Q: What surface of the target does this minibinder cover?

A: The target is a CBS domain-containing protein from Streptomyces. The binder lies across loops and neighbouring strands and helices, where nonpolar side chains sit among acidic and basic ones.

Q: The target sequence is: MARRPLVSARDLATPYASVTTDESANAAIRLLTEHSLPALLVVDGHGMPYAVVPVSELVRQLVPEPALDDPLRAAVLRDEPSERLAASLEEQTVGDWLPRRGFGPRCVGPDATAAQIAAVMARRRIPLVPVVEQVDDKEARMLGVVSATAVMRYLITPSDSADRR

The 89-residue starting binder is: SSEAKKERVEEVIEEIVRIAKEKGKLKVSVHELLVKKLGPYRGHKAFMLLDMLDKGDPDYDDESREELIRLMEKMSDEDLDEVLEEARR

Predicted complex (target, then binder):
Amino acid sequence: MARRPLVSARDLATPYASVTTDESANAAIRLLTEHSLPALLVVDGHGMPYAVVPVSELVRQLVPEPALDDPLRAAVLRDEPSERLAASLEEQTVGDWLPRRGFGPRCVGPDATAAQIAAVMARRRIPLVPVVEQVDDKEARMLGVVSATAVMRYLITPSDSADRR
Amino acid sequence: SSEAKKERVEEVIEEIVRIAKEKGKLKVSVHELLVKKLGPYRGHKAFMLLDMLDKGDPDYDDESREELIRLMEKMSDEDLDEVLEEARR
Repeated sequence: MARRPLVSARDLATPYASVTTDESANAAIRLLTEHSLPALLVVDGHGMPYAVVPVSELVRQLVPEPALDDPLRAAVLRDEPSERLAASLEEQTVGDWLPRRGFGPRCVGPDATAAQIAAVMARRRIPLVPVVEQVDDKEARMLGVVSATAVMRYLITPSDSADRR
Repeated sequence: SSEAKKERVEEVIEEIVRIAKEKGKLKVSVHELLVKKLGPYRGHKAFMLLDMLDKGDPDYDDESREELIRLMEKMSDEDLDEVLEEARR
């Protein structure tokens, strides 16, 4: 019985929109909202992943700490003027703005399996995983990202019926 | 000596992580400096391993620790001091 070809992170990786650490936080928010992205991909000046931050974690940062822990405080929250929030975000770089609890660049190599990628997603609670290929001792490049939907589609697709016996 | 360098590197790693816990994250400027000193691949990897250590990531194991030490050992003592000073700012 011939084994089917294994699909790797290289095969699953696709382009994904990103911001650099030096761009304004407001630019990151515009990118997320204009493209309805599930997470912010942040790269450094070399295009290497710096962070992957789920939108839910960014939203969490907008909530005052007392309201996070106390439903009564949450129930009385009022919307603040959005103009002040936008101005504050324009003054911060992405690097300075990112959550206190970092979502550092949890990456895989190009040979990672879909199951290995799924494990990273589940442990880190992130919807995408960057794929980084080492070019030589000092250089690497990001090939793209693997999305949660790409992993799910691959893992739940039935294999050849003959292999099930 | 090689053993003295390893011990110095271990001290620097511990201090960087202690500072990151105090400040609540590893600073972008520490990442930038690691990339500058080690190049994009090694700098990226060192930063990732430091962040895993800071967060108590269960995937940070003995191999991860040894790799972080090897990466940091590539920096001169002066470069290690510069990274540590940047973490303190």

How do they meet?

A: The binder's second helix rests against target Y50, its third runs past target M48, P49 and Q134, and the acidic loop that follows reaches target R106, R123 and R124. All structures and outcomes here are computed by a model of the interface, not measured.

Q: How does the candidate with binder substitutions L26→Y and Y41→E fare?

A: It ranks far worse than the start, which remains the running best. Loop residue L26 only grazes target Y50, but Y41, on the third helix, hydrogen-bonds to target Q134 and lies against K138, E139 and A140. The candidate cannot be placed reliably, and neither substitution can be blamed alone.

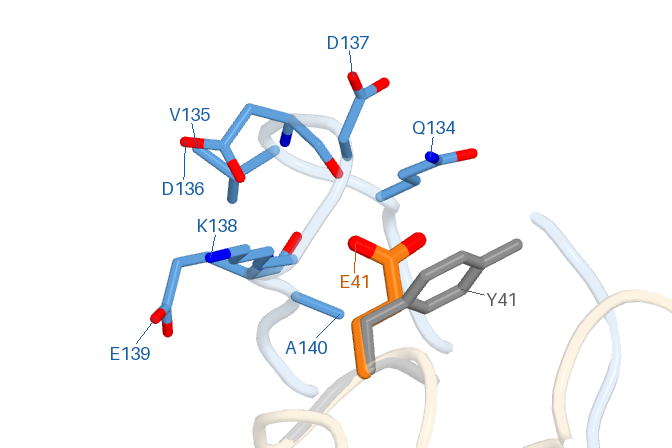
Y41→E overlaid on the earlier pose, with the old side chain gray, the new one orange and target residues Q134 through A140 blue. Dashes in these pictures mark polar contacts in a single prediction; only those that persist from model to model count as bonds in the text.

Q: What about P40→W with M48→Q, both on the third helix?

A: A large predicted gain makes this the running best. P40 touches only target H46, whereas tryptophan spreads over M48, P49, C107, V132 and A140. Binder Q48 replaces packing against target P105 with hydrogen bonds to the G104 and P105 backbone. Covering nonpolar surface and pairing backbone groups could both help, but the pose also shifts, and the credit cannot be divided.

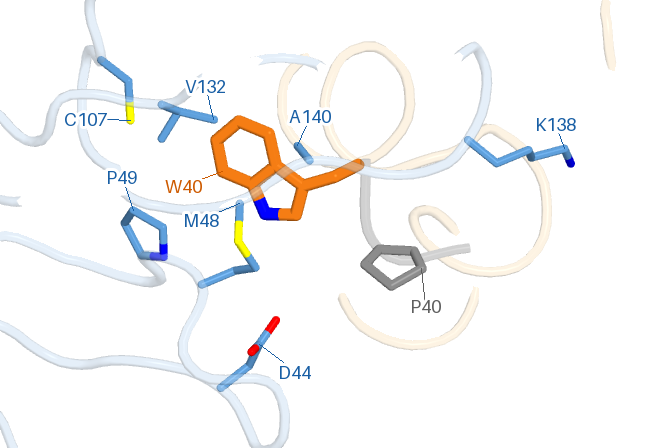
P40→W with target M48, P49, C107, V132 and A140.

Q: And adding Y41→N and D51→F?

A: Predicted affinity falls steeply, so neither stays. In the running best, binder Y41 contacts target V132, Q134 and A140, while D51, further along the helix, just brushes G102 and F103. With no trustworthy pose for the candidate, the cause stays open.

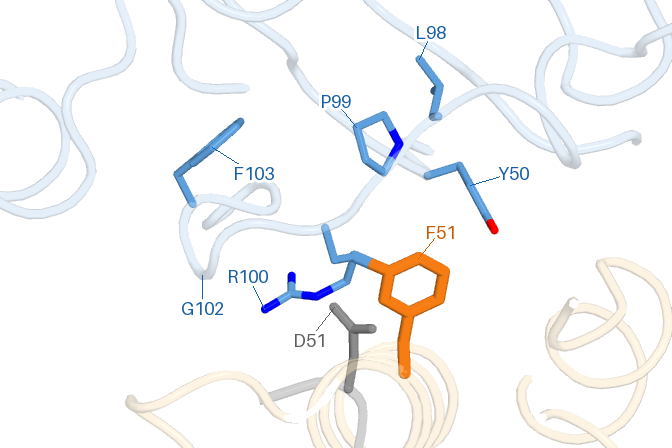
D51→F with target Y50, R100, G102 and F103.

Q: What does D54→F do?

A: It ranks far worse and is dropped. Binder D54, late in the third helix, forms a salt bridge with target R100, which phenylalanine hardly reaches. Binder D57 also loses its bridge to target R124. A bulky nonpolar ring seems poorly suited to this charged edge.

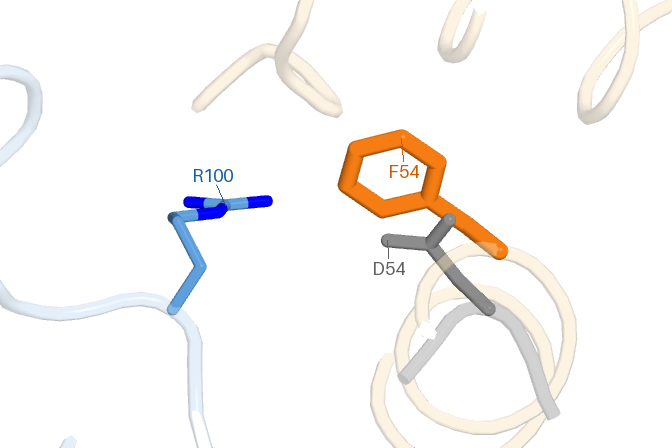
D54→F with target R100.

Q: How about Y41→T?

A: The ranking is about level, and tyrosine stays. Its packing and its hydrogen bond to the target's V132 backbone give way to a threonine hydrogen bond with Q134. That polar contact may make up for the missing ring.

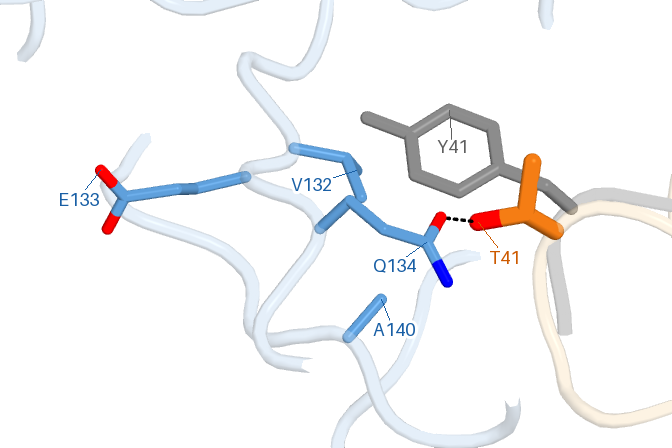
Y41→T with target V132, Q134 and A140.

Q: What happens with W40→Y?

A: The predicted loss is large, so W40 is kept. Tyrosine still covers target M48, P49, C107 and V132 and hydrogen-bonds to the P49 backbone, but the A140 contact and a backbone bond to K138 disappear. Elsewhere, binder D57 parts from target R124. Despite some new contacts on the second helix, the smaller ring may seat the binder less well.

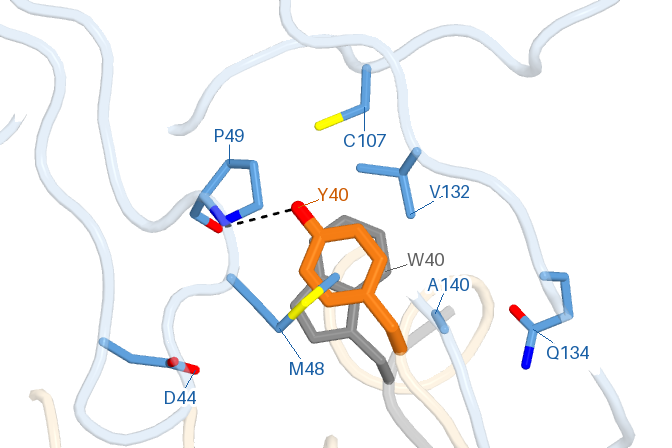
W40→Y with target M48, P49, C107, V132 and A140.

Q: And H31→F, on the second helix?

A: This candidate ranks far below the running best and is set aside. Binder H31 leans on target Y50, and with phenylalanine there is no dependable pose to inspect. Since both are aromatic, histidine's polarity or smaller size presumably matters here, near the target's acidic D44.

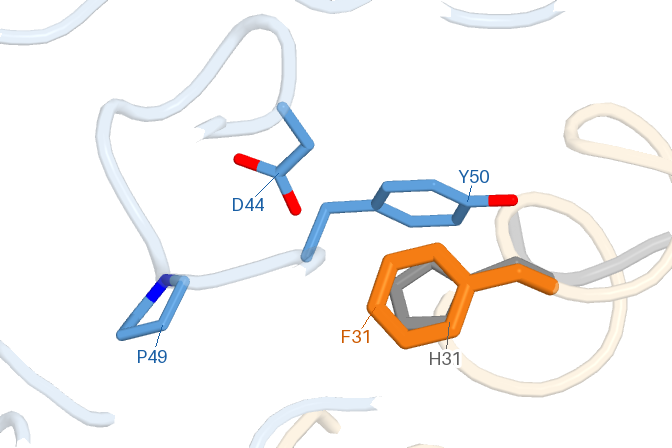
H31→F with target D44, P49 and Y50.

Q: What comes of H44→W?

A: Predicted affinity rises sharply, giving a new running best. Binder H44, on the third helix, contacts target P105. Tryptophan instead lies on M48, P49 and C107 and hydrogen-bonds to the P49 backbone, so its broad ring and NH group appear well matched to this patch. The pose shifts too: binder H31 gains a hydrogen bond to target D44, while binder W40 leaves P49 and picks up H46.

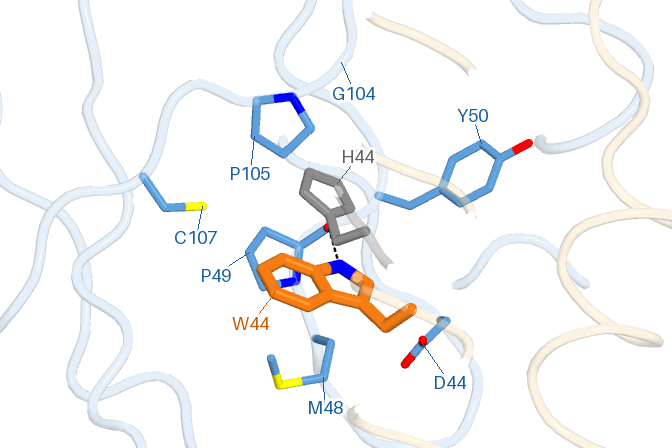
H44→W with target M48, P49, P105 and C107.

Q: From there, how do D54→F and D59→L do together?

A: They bring a large predicted loss and are discarded. Binder D54 now pairs with target R101, and loop residue D59 with R106, R123 and R124. Phenylalanine finds no lasting partner, and leucine merely skims R106. Removing acids that face arginines is a likely cause, though the share due to D59→L is unknown.

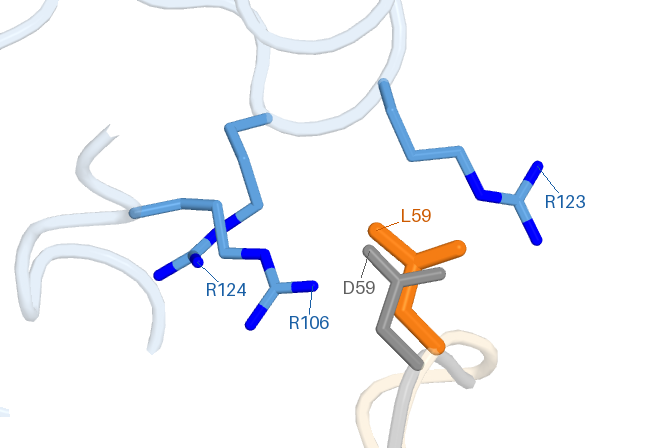
D59→L with target R106, R123 and R124.

Q: What about G24→W, in the loop before the second helix?

A: The prediction is essentially unchanged, and glycine remains. Binder G24 sits at the fringe of target R100 and R101, and tryptophan settles against R100. Contact with a flexible arginine at the rim may simply be worth little.

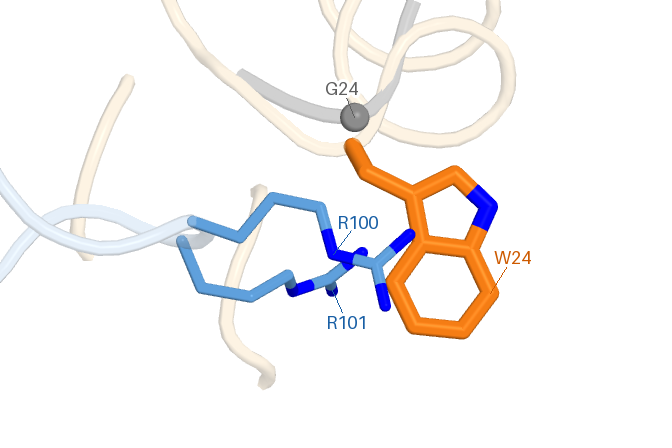
G24→W with target R100 and R101.

Q: How does F47→L rank?

A: Far worse, so the running best stands. Binder F47, midway along the third helix, rests against target Y50, while leucine holds no consistent contact. Binder Y41 also loses its hydrogen bond to target Q134. The aromatic pairing may help position the whole helix.

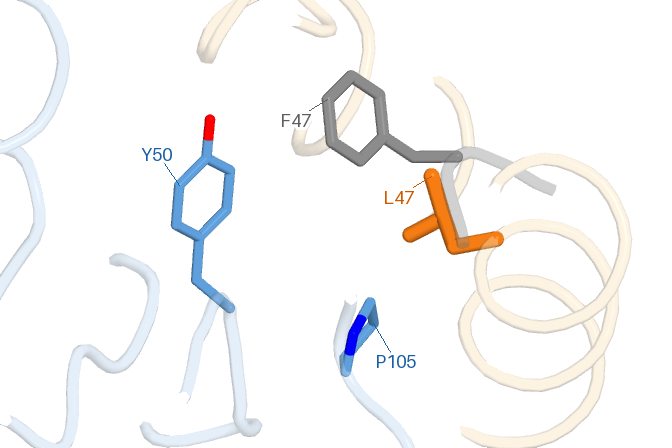
F47→L with target Y50 and P105.

Q: And F47→W?

A: Predicted affinity falls, and F47 is retained. Both rings meet target Y50, so the contacts don't explain the difference. Tryptophan may be a less comfortable fit for the space.

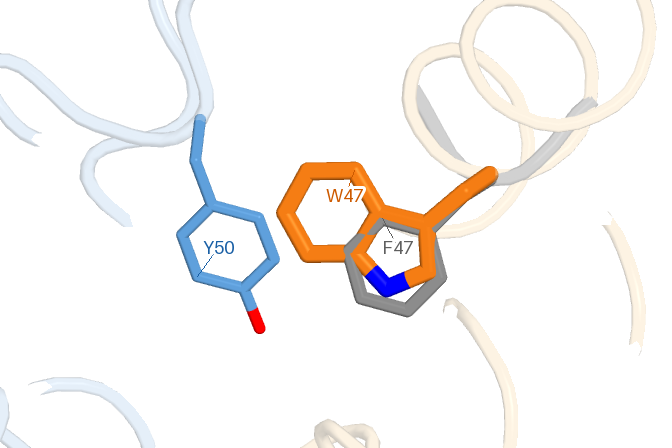
F47→W with target Y50.

Q: What is the result of Y41→N with D57→W?

A: The pair ranks worse and is not carried forward. Asparagine keeps the hydrogen bond to target Q134 and adds others to the D136 and D137 backbone, but lacks tyrosine's contacts with M48 and A140. In the binder's loop, W57 lies against target R124, where aspartate forms salt bridges with both R106 and R124. Either trade could be responsible.

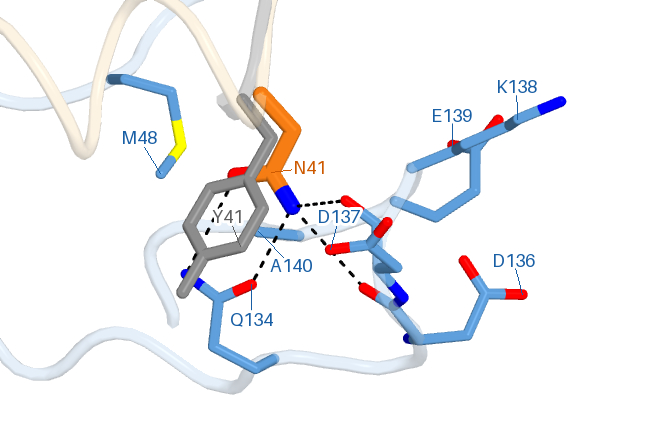
Y41→N with target Q134, D136, D137, K138 and E139.

Q: How about H31→Y with P58→W?

A: It is a predicted loss, leaving the running best in place. Like histidine, Y31 hydrogen-bonds to target D44 and touches Y50. In the binder's loop, W58 reaches target R123, where proline has no regular partner. New backbone hydrogen bonds appear elsewhere as well, so the contacts offer no clear reason for the drop.

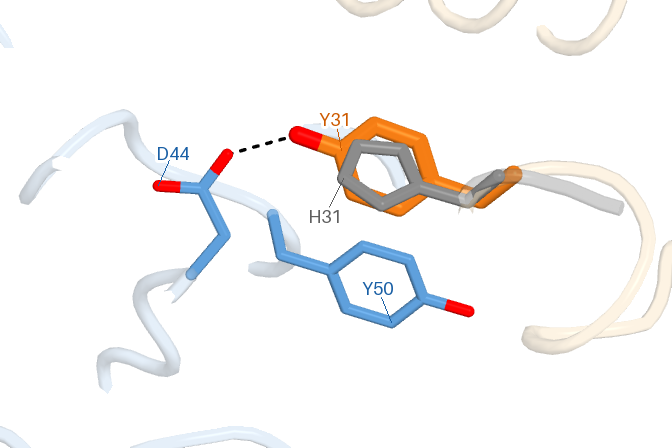
H31→Y with target D44 and Y50.

Q: What does D54→S give?

A: It ranks about the same, and aspartate stays. The salt bridge to target R101 is replaced by a backbone hydrogen bond to the same residue. Set beside D54→F, this suggests that being small and polar matters more here than charge, although those candidates start from different poses.

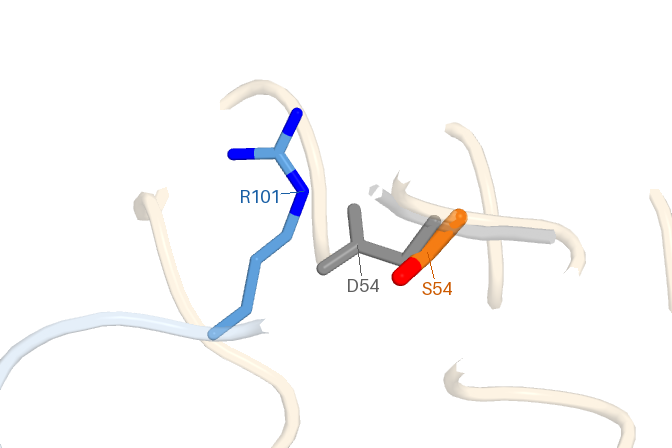
D54→S with target R101.

Q: And Y41→L?

A: That candidate ranks worse, so tyrosine is kept. Leucine still fits against target Q134, K138, E139 and A140, but cannot make the side-chain hydrogen bond to Q134. Binder R42 also loses its bond to the target's D137 backbone. Given that threonine is tolerated earlier, a hydrogen-bonding group seems useful at this position.

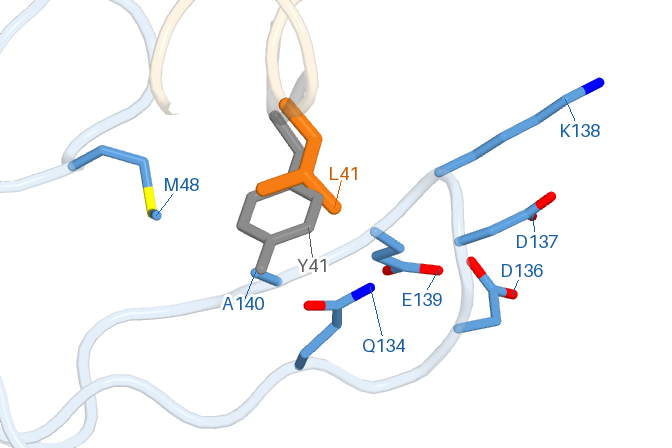
Y41→L with target Q134, K138, E139 and A140.

Q: What happens with W40→P?

A: Predicted affinity rises, and this becomes the running best. Binder W40 touches target H46, M48, E139 and A140, while proline keeps only H46, so added contact is not the reason. With binder W44 now covering target M48, P49 and C107, a second tryptophan may be redundant or crowding. Proline also tends to suit the start of a helix.

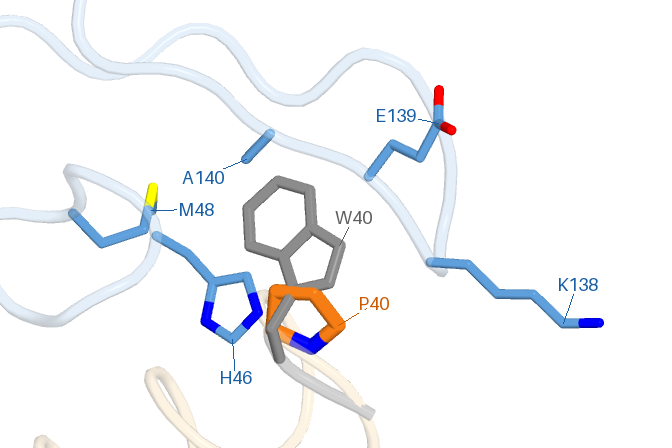
W40→P with target H46, M48, E139 and A140.

Q: Which design ranks best overall?

A: That one, with the sequence: SSEAKKERVEEVIEEIVRIAKEKGKLKVSVHELLVKKLGPYRGWKAFQLLDMLDKGDPDYDDESREELIRLMEKMSDEDLDEVLEEARR

It differs from the start by H44→W and M48→Q, since position 40 is proline again. It ranks far better than the start, and its interface is predicted with confidence.

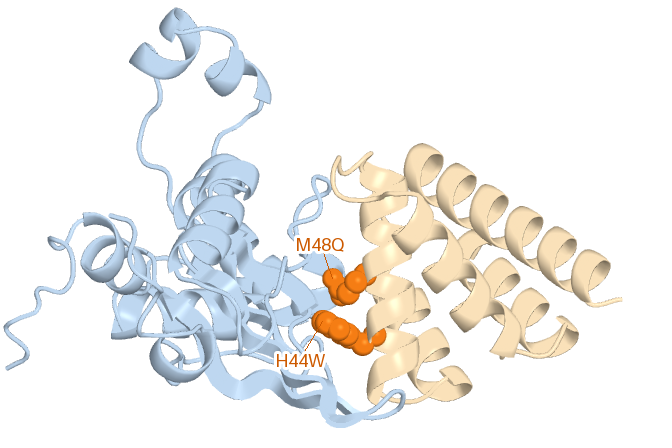
The final complex, with the target pale blue, the binder pale orange and the H44→W and M48→Q side chains as orange spheres.

Q: What does this target want from a binder?

A: The predictions favor one tryptophan on the target's M48, P49 and C107 patch, best supplied from binder position 44, with proline at 40 once it is there. Against target Y50, they favor phenylalanine at binder position 47 over leucine or tryptophan, and histidine at 31, which can also hydrogen-bond to target D44. Binder position 41 appears to suit a hydroxyl-bearing side chain that reaches target Q134. Binder Q48 sits against target P105, though its own contribution is never isolated.

Along the target's arginines, the predictions favor a small polar residue at binder position 54 and, on the weaker evidence of paired substitutions, aspartates at 57 and 59. They argue against replacing those acids with large nonpolar groups, or adding bulky rings at the rim merely to make more contact.